Student: The target is a transporter associated domain-containing protein from Mycobacteriaceae: LARISAITASPSSVEGTTGTGWRVSGLLRIDEVAAATGFRAPEGPYETIGGLVLREIGHIPAAGETVKLPALDPDGLLDPVLRWQARVIRMDGRRIDVLELTEIDAHAEAPGGRR

The starting nanobody, numbered sequentially along its chain, is: EVQLQASGGGLVQAGGSLRLSCAASRSILIFALVGWYRQAPGKQRELVASISSRDKTYYPDSVKGRFAISRDNAENTVYLQMNSLKPEDTAVYYCNTLTFDFRDFWGQGTQVTVSS

Structure prediction before any mutation:
Amino acid sequence: LARISAITASPSSVEGTTGTGWRVSGLLRIDEVAAATGFRAPEGPYETIGGLVLREIGHIPAAGETVKLPALDPDGLLDPVLRWQARVIRMDGRRIDVLELTEIDAHAEAPGGRR
Amino acid sequence: EVQLQASGGGLVQAGGSLRLSCAASRSILIFALVGWYRQAPGKQRELVASISSRDKTYYPDSVKGRFAISRDNAENTVYLQMNSLKPEDTAVYYCNTLTFDFRDFWGQGTQVTVSS
Repeated sequence: LARISAITASPSSVEGTTGTGWRVSGLLRIDEVAAATGFRAPEGPYETIGGLVLREIGHIPAAGETVKLPALDPDGLLDPVLRWQARVIRMDGRRIDVLELTEIDAHAEAPGGRR
Repeated sequence: EVQLQASGGGLVQAGGSLRLSCAASRSILIFALVGWYRQAPGKQRELVASISSRDKTYYPDSVKGRFAISRDNAENTVYLQMNSLKPEDTAVYYCNTLTFDFRDFWGQGTQVTVSS
């Protein structure tokens, strides 16, 4: 079982892990998420991780909903690939409040709803 | 500041069609989730269609197959094609943009009335 990792934006820190994930505020800026988790988002019309997830989902989500996220390779030279997943943990009205980010392991993909 | 102008409402008999338009005052559609909502008297406002910046669409079951949302980024306009209209579709229809920094902009409503 992986250690609990948490990233916070004001006002709260949310600790939790599935063994492969980070629980983060939707208000964290993309560069803050990259520094803490290694997830590097492509350039786009969003400043926060919540905004990126809203764009990728394409509608106002419900808690529990998941989406794969485009991620830059380490060198930044290749087209983005969908190697990360976000799960919406909590909404605050129409804003995504808390997310869980996990890196997708292609060899471990299993039936029953990995996304 | 973004201004949204909705138009195309009117009176139509059941089974008929209407096309609503929502024009944005500036280039916003690629930075936003865009939606059409409706509100009947005494009811809560409800989503009837949304379209993402990548043209992914969403419809609730009550209108799926009858309503179609589309957009024209060059003209900053979003459309709602409403077919097979029913009296229960009678409502004021509003367009909305929710930017990816979570700023909300709402248009003025346009009345749609479906007679039986």

Tutor: The structures and binding effects here may be plausible, but all are computed and none is measured.

Student: The first step is L33G, in the binder's CDR1. What happens?

Tutor: L33 rests against the target's G58 and H59. The swap is predicted to destabilize the complex severely, and the variant has no reliable pose. Glycine probably removes a needed hydrophobic surface and may loosen the loop. The starting sequence remains the working design.

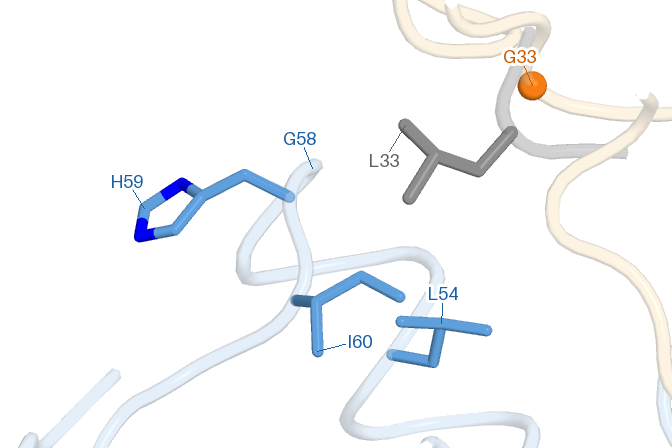
L33G laid onto the earlier pose near target L54, G58, H59 and I60, with the old side chain gray, the new one orange and the target blue. Dashes in these pictures mark polar contacts in a single prediction; some don't hold up in repeat predictions, and the text doesn't count them.

Student: What about R54I, in CDR2?

Tutor: The binder's R54 forms a salt bridge with the target's E56, but also lies near the positive R55. The modelled interaction gets stronger, so R54I joins the working design. Isoleucine lies against both target residues, and the binder's L33 gains contact with target L54, though binder S52 leaves target G58. Relief from the repulsion probably outweighs the lost salt bridge.

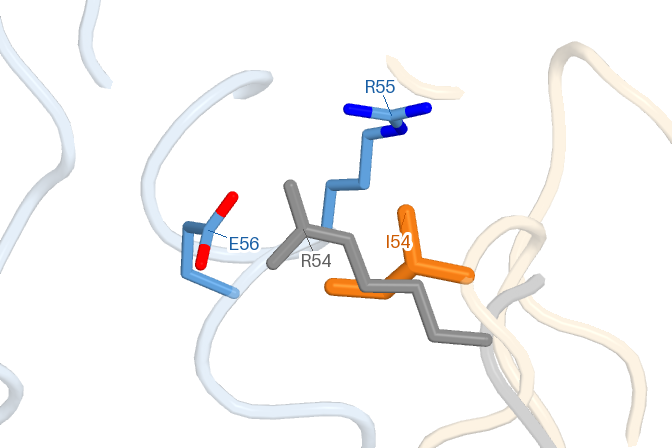
R54I beside target R55 and E56.

Student: And F31L, in CDR1?

Tutor: F31 touches P45 in a target loop. Leucine is predicted to be advantageous, and we keep it, although it makes no lasting contact itself. The binder's A32 now meets target L54, and its S50 meets H59. Meanwhile, binder S53 and K56 lose hydrogen bonds to target R55 and the E56 backbone, and binder F100 leaves target L54. Perhaps the smaller side chain lets the loops settle differently, but these mixed changes give no clear explanation.

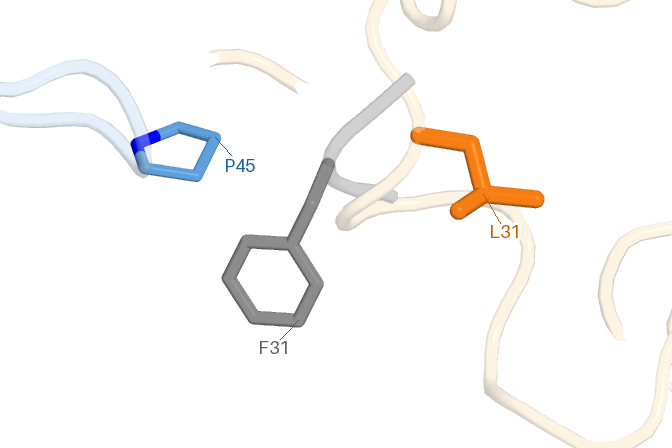
F31L near target P45.

Student: In CDR3, what does F100W do?

Tutor: F100 covers the target's P45, Y46, G51 and R55. Tryptophan is predicted to be tolerated, with no clear gain, so phenylalanine stays. The larger ring meets the same residues. The binder's F102 picks up target L27 and G51, while its A32 and L98 lose target L54, and these changes may cancel out.

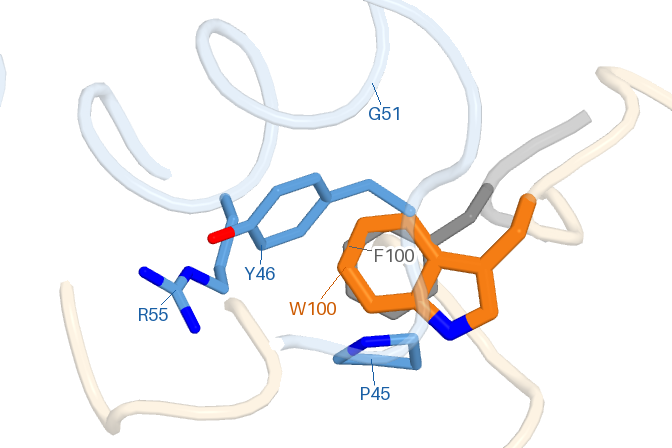
F100W with target P45, Y46, G51 and R55.

Student: How does K56Q, in CDR2, fare?

Tutor: In the working design, the binder's K56 only grazes the target from R55 to G58. The modelled interaction is essentially unchanged, and lysine stays. Glutamine rests on target E56, and binder F102 reaches target L27. The positive charge seems to contribute little here.

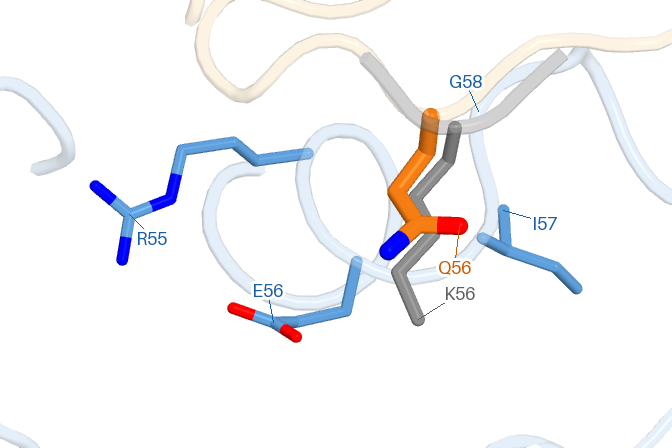
K56Q alongside target R55, E56, I57 and G58.

Student: What if the swap is F100Y?

Tutor: Again we start from phenylalanine against the target's P45, Y46, G51 and R55. The predicted effect is neutral, and the swap is not carried forward. Tyrosine keeps those contacts, and binder F102 again touches target L27. The ring probably does the work, with the hydroxyl adding little.

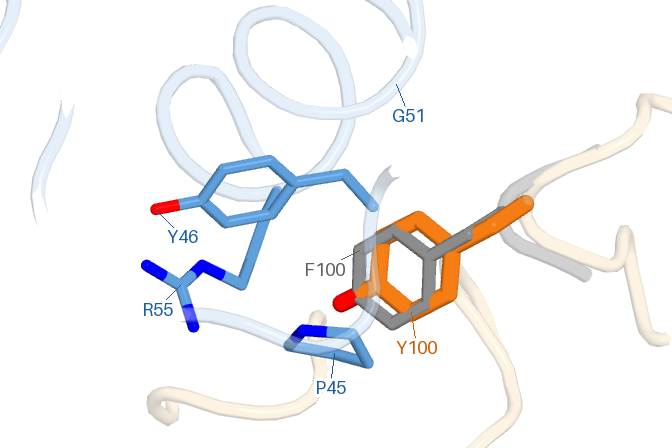
F100Y with target P45, Y46, G51 and R55.

Student: Next is D104S, in CDR3.

Tutor: D104 makes a salt bridge with R94, in a target loop. Serine is predicted to be tolerated, without improving on aspartate, which we retain. It hydrogen-bonds to the same arginine, suggesting that a neutral polar partner can stand in for the charge.

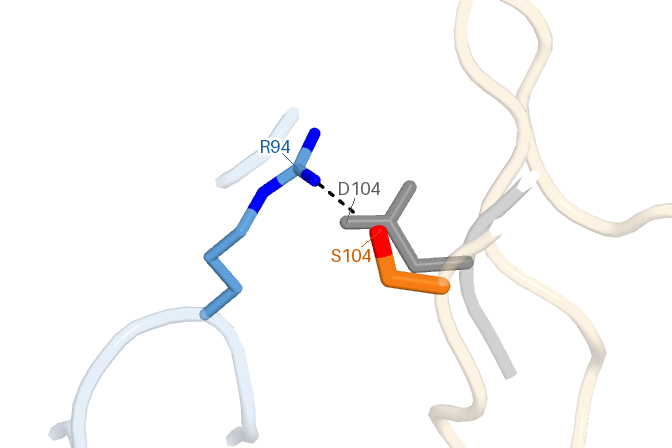
D104S beside target R94.

Student: Back in CDR2, what about I54M?

Tutor: I54 lies against R55 and E56 on the target's helix. Methionine is predicted to stabilize the complex, and it enters the working design. It contacts target R55 alone. The binder's S52 regains contact with G58, its K56 bonds to the E56 backbone again, and its F102 meets G51. In exchange, binder S50 loses H59 and a hydrogen bond to the G58 backbone, and S52 loses one to the R55 backbone. Like isoleucine, methionine avoids repulsion, and its flexible, unbranched chain may fit better along the arginine.

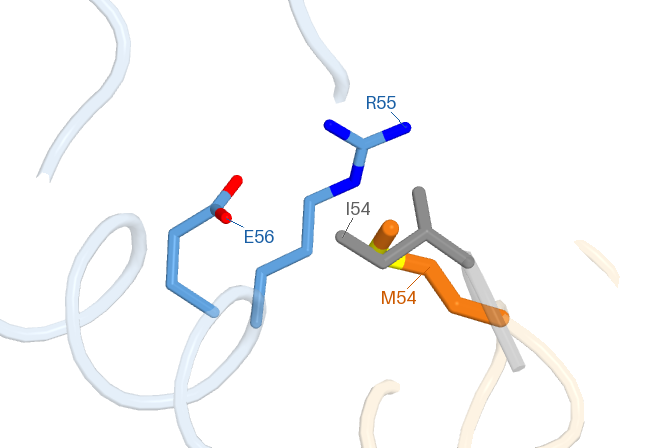
I54M beside target R55 and E56.

Student: With M54 in place, what does F100W do?

Tutor: F100 now touches the target's P45, Y46 and R55. This time the modelled interaction gets much weaker, so we keep phenylalanine. Tryptophan adds target G51, but binder A32 and L98 lose target L54, and binder L33 loses G58. Those L54 contacts also vanish when the swap is tolerated alongside I54, so they cannot be the whole explanation. The M54 design may have less freedom to accommodate a larger ring.

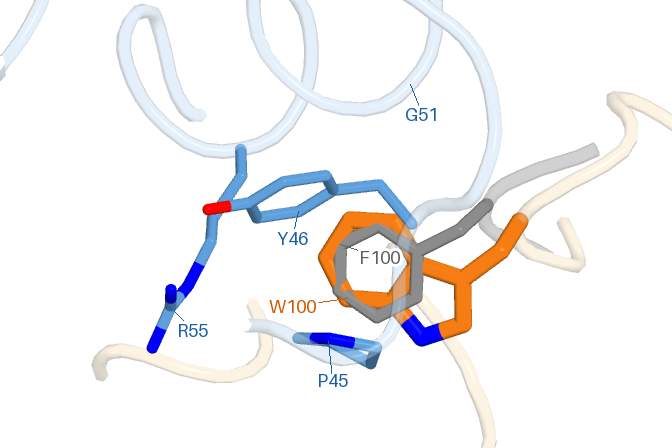
F100W in the M54 design, with target P45, Y46, G51 and R55.

Student: How about F102K, also in CDR3?

Tutor: F102 nestles among G50, G51 and L54 of the target's helix and R95 and I96 of a strand. Lysine is predicted to be highly damaging and is dropped. Its placement is too uncertain to assign contacts. Glycines leave room for a flat ring to approach the helix backbone, whereas lysine probably fills that space poorly and brings a positive charge near target R95.

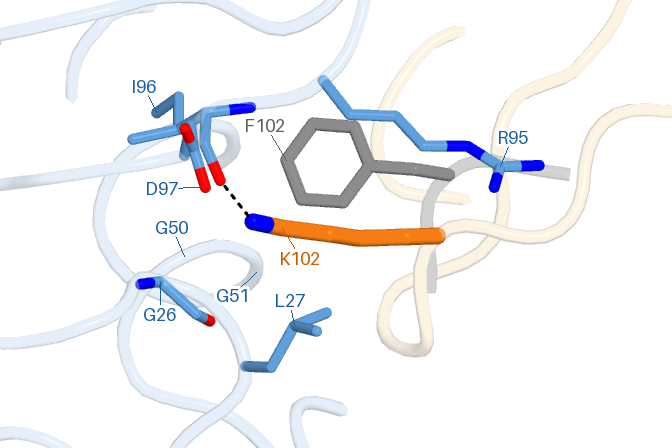
F102K with target G26, L27, G50, G51, R95, I96 and D97.

Student: And T99Y, in the same loop?

Tutor: T99 just brushes the target's L54. The swap is predicted to destabilize the complex greatly, so threonine stays. No dependable pose emerges, and such a faint original contact doesn't explain the loss. A bulky ring might distort the loop that positions the binder's L98 and F100.

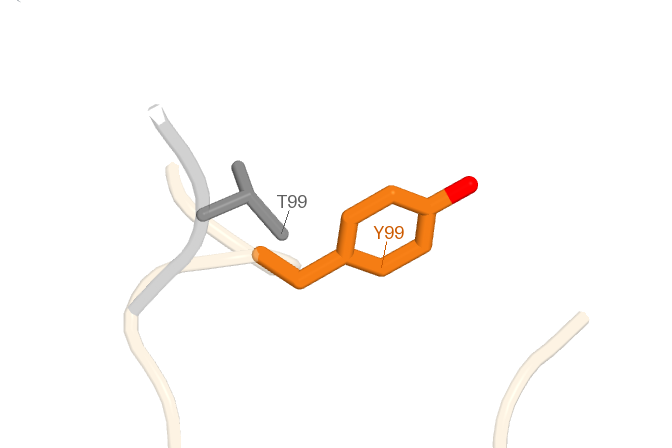
T99Y laid onto the earlier pose, with no target residue close enough to draw.

Student: What comes of D55G, in CDR2?

Tutor: The binder's D55 has no persistent contact with the target. The modelled interaction holds about level, and the working design is unchanged. Glycine makes no lasting contact either, though binder F100 gains target G51. This side chain appears to matter little to the interface.

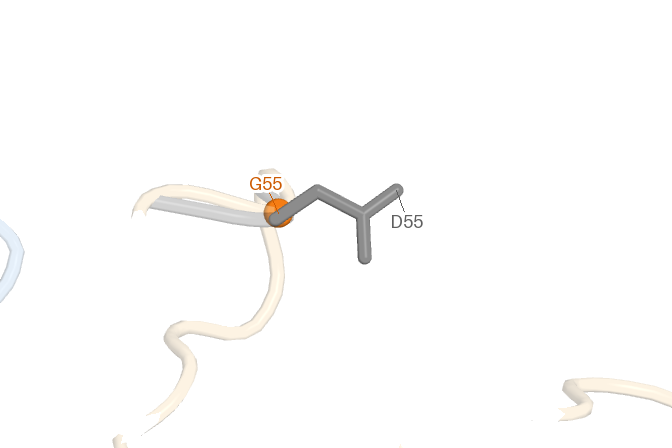
D55G, with no target residue close enough to draw.

Student: What about D104K?

Tutor: D104 is still paired with the target's R94. With lysine, the modelled interaction gets far weaker, and aspartate is retained. The variant's pose is unresolved, but repulsion is a likely cause. Aspartate and serine can both accept a hydrogen bond from arginine, while lysine confronts it with another positive charge.

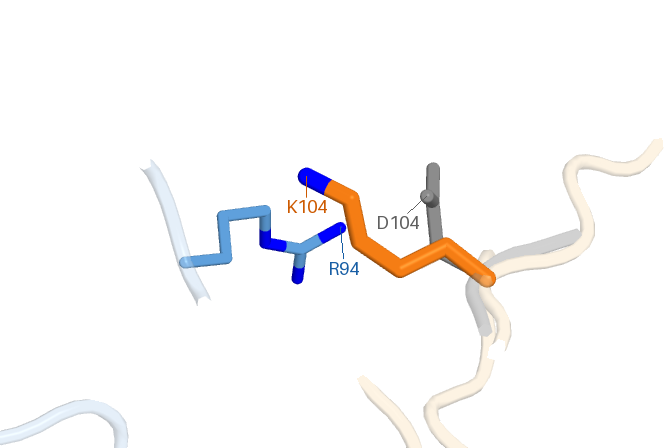
D104K laid onto the earlier pose beside target R94.

Student: Then S52I, in CDR2?

Tutor: S52 sits against the target's G58. Isoleucine is predicted to be very damaging, so we leave it out. It reaches target L54 and R55 as well as G58, but binder A32 loses target L54 and binder M54 loses R55. The branched side chain probably wedges into a tight spot and displaces its neighbours.

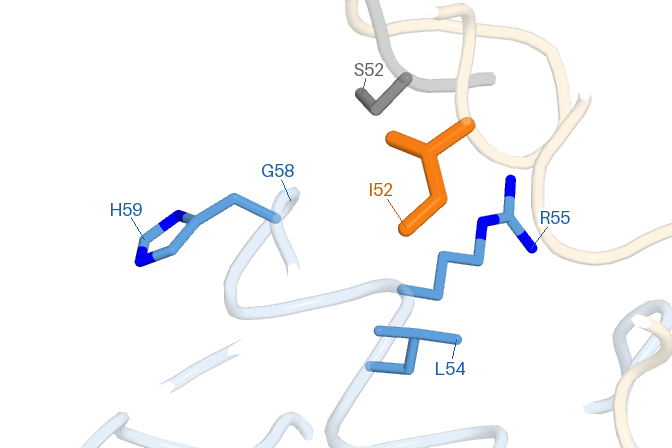
S52I with target L54, R55, G58 and H59.

Student: And S52G?

Tutor: This starts from the same serine against target G58. Glycine is predicted to be tolerated, with no real benefit, so serine stays. It scarcely reaches G58, while binder M54 gains target E56. Together, the swaps here suggest that small size matters more than the hydroxyl.

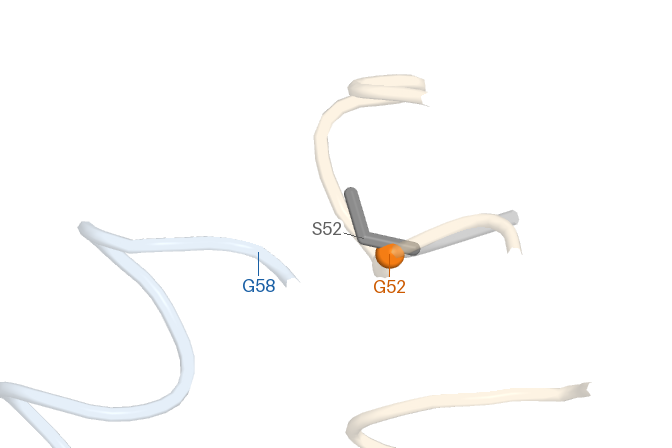
S52G near target G58.

Student: In CDR3, how does L98R turn out?

Tutor: L98 makes a hydrophobic contact with the target's L54. Arginine is predicted to destabilize the complex sharply and is not kept. There is no trustworthy pose to inspect, but it would put a charge against leucine and near the target's R94 and R95, probably costing both packing and electrostatic fit.

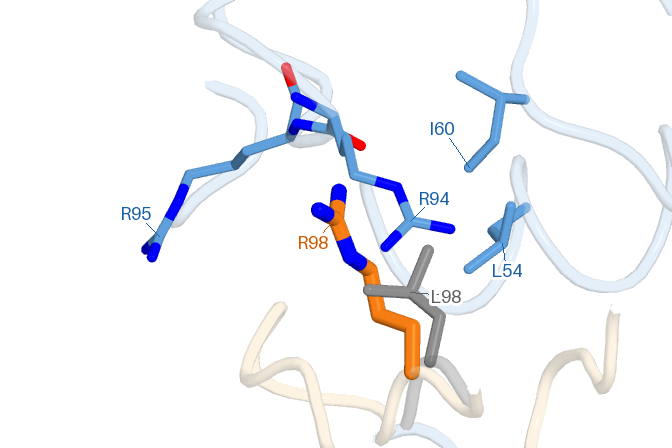
L98R laid onto the earlier pose, with target L54, I60, R94 and R95.

Student: What does N96D do, in that same loop?

Tutor: N96 hydrogen-bonds to the target's R94. The modelled interaction gets weaker, so asparagine stays. Aspartate does form a salt bridge with R94, so that contact doesn't explain the result. The binder's D104 already pairs with this arginine, and another acid may repel D104 or cost too much to strip of water.

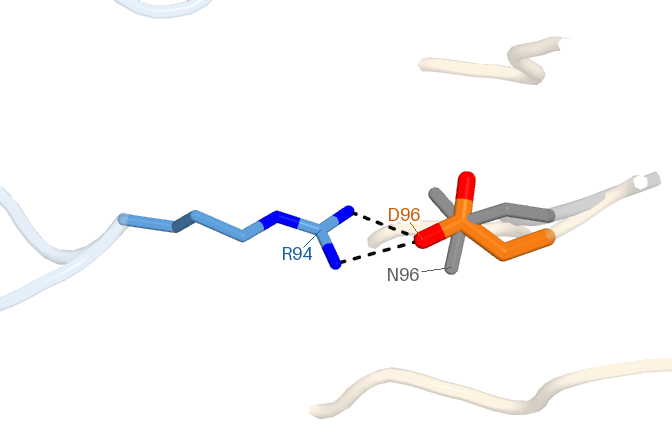
N96D beside target R94.

Student: Which design comes out best overall?

Tutor: The one carrying F31L+R54M, with position 54 reached through isoleucine. Its modelled interaction is much stronger than that of the starting nanobody, and its interface is predicted with confidence.

Its sequence is: EVQLQASGGGLVQAGGSLRLSCAASRSILILALVGWYRQAPGKQRELVASISSMDKTYYPDSVKGRFAISRDNAENTVYLQMNSLKPEDTAVYYCNTLTFDFRDFWGQGTQVTVSS

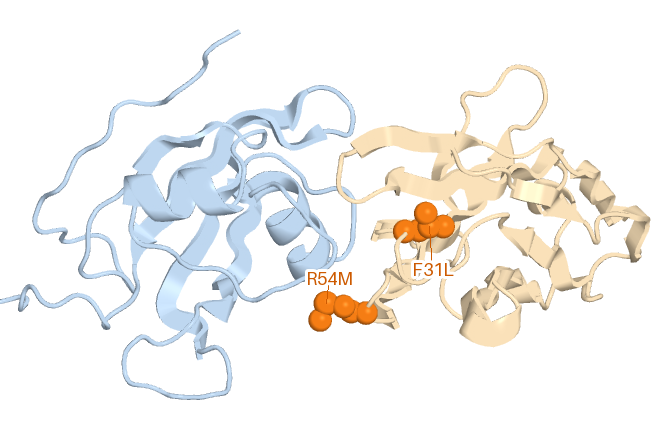
The whole final complex, with the target pale blue, the binder pale orange and the side chains that differ from the start as orange spheres.

Student: So what does this target want from a binder?

Tutor: The predictions favor hydrophobic cover over the target's helix and neighbouring loops. The binder's A32, L33 and L98 gather around target L54, with L33 also reaching G58, H59 and I60. Binder F102 lies between the helix glycines and the R95 and I96 strand, while F100 covers P45, Y46 and R55. Phenylalanine is the safest choice at 100, since tryptophan's predicted effect depends on the rest of the design.

Elsewhere on the binder, they favor leucine over phenylalanine at 31, a small residue at 52, and an uncharged side chain at 54, with methionine the best tried. The target's R94 suits polar partners: binder Y37, a neutral N96, and aspartate or serine at 104. Binder positions 55 and 56 seem more forgiving.

The things to avoid in the binder, on these predictions, are positive charge at 54, 98, 102 or 104, added bulk at 52 or 99, glycine at 33, and aspartate at 96.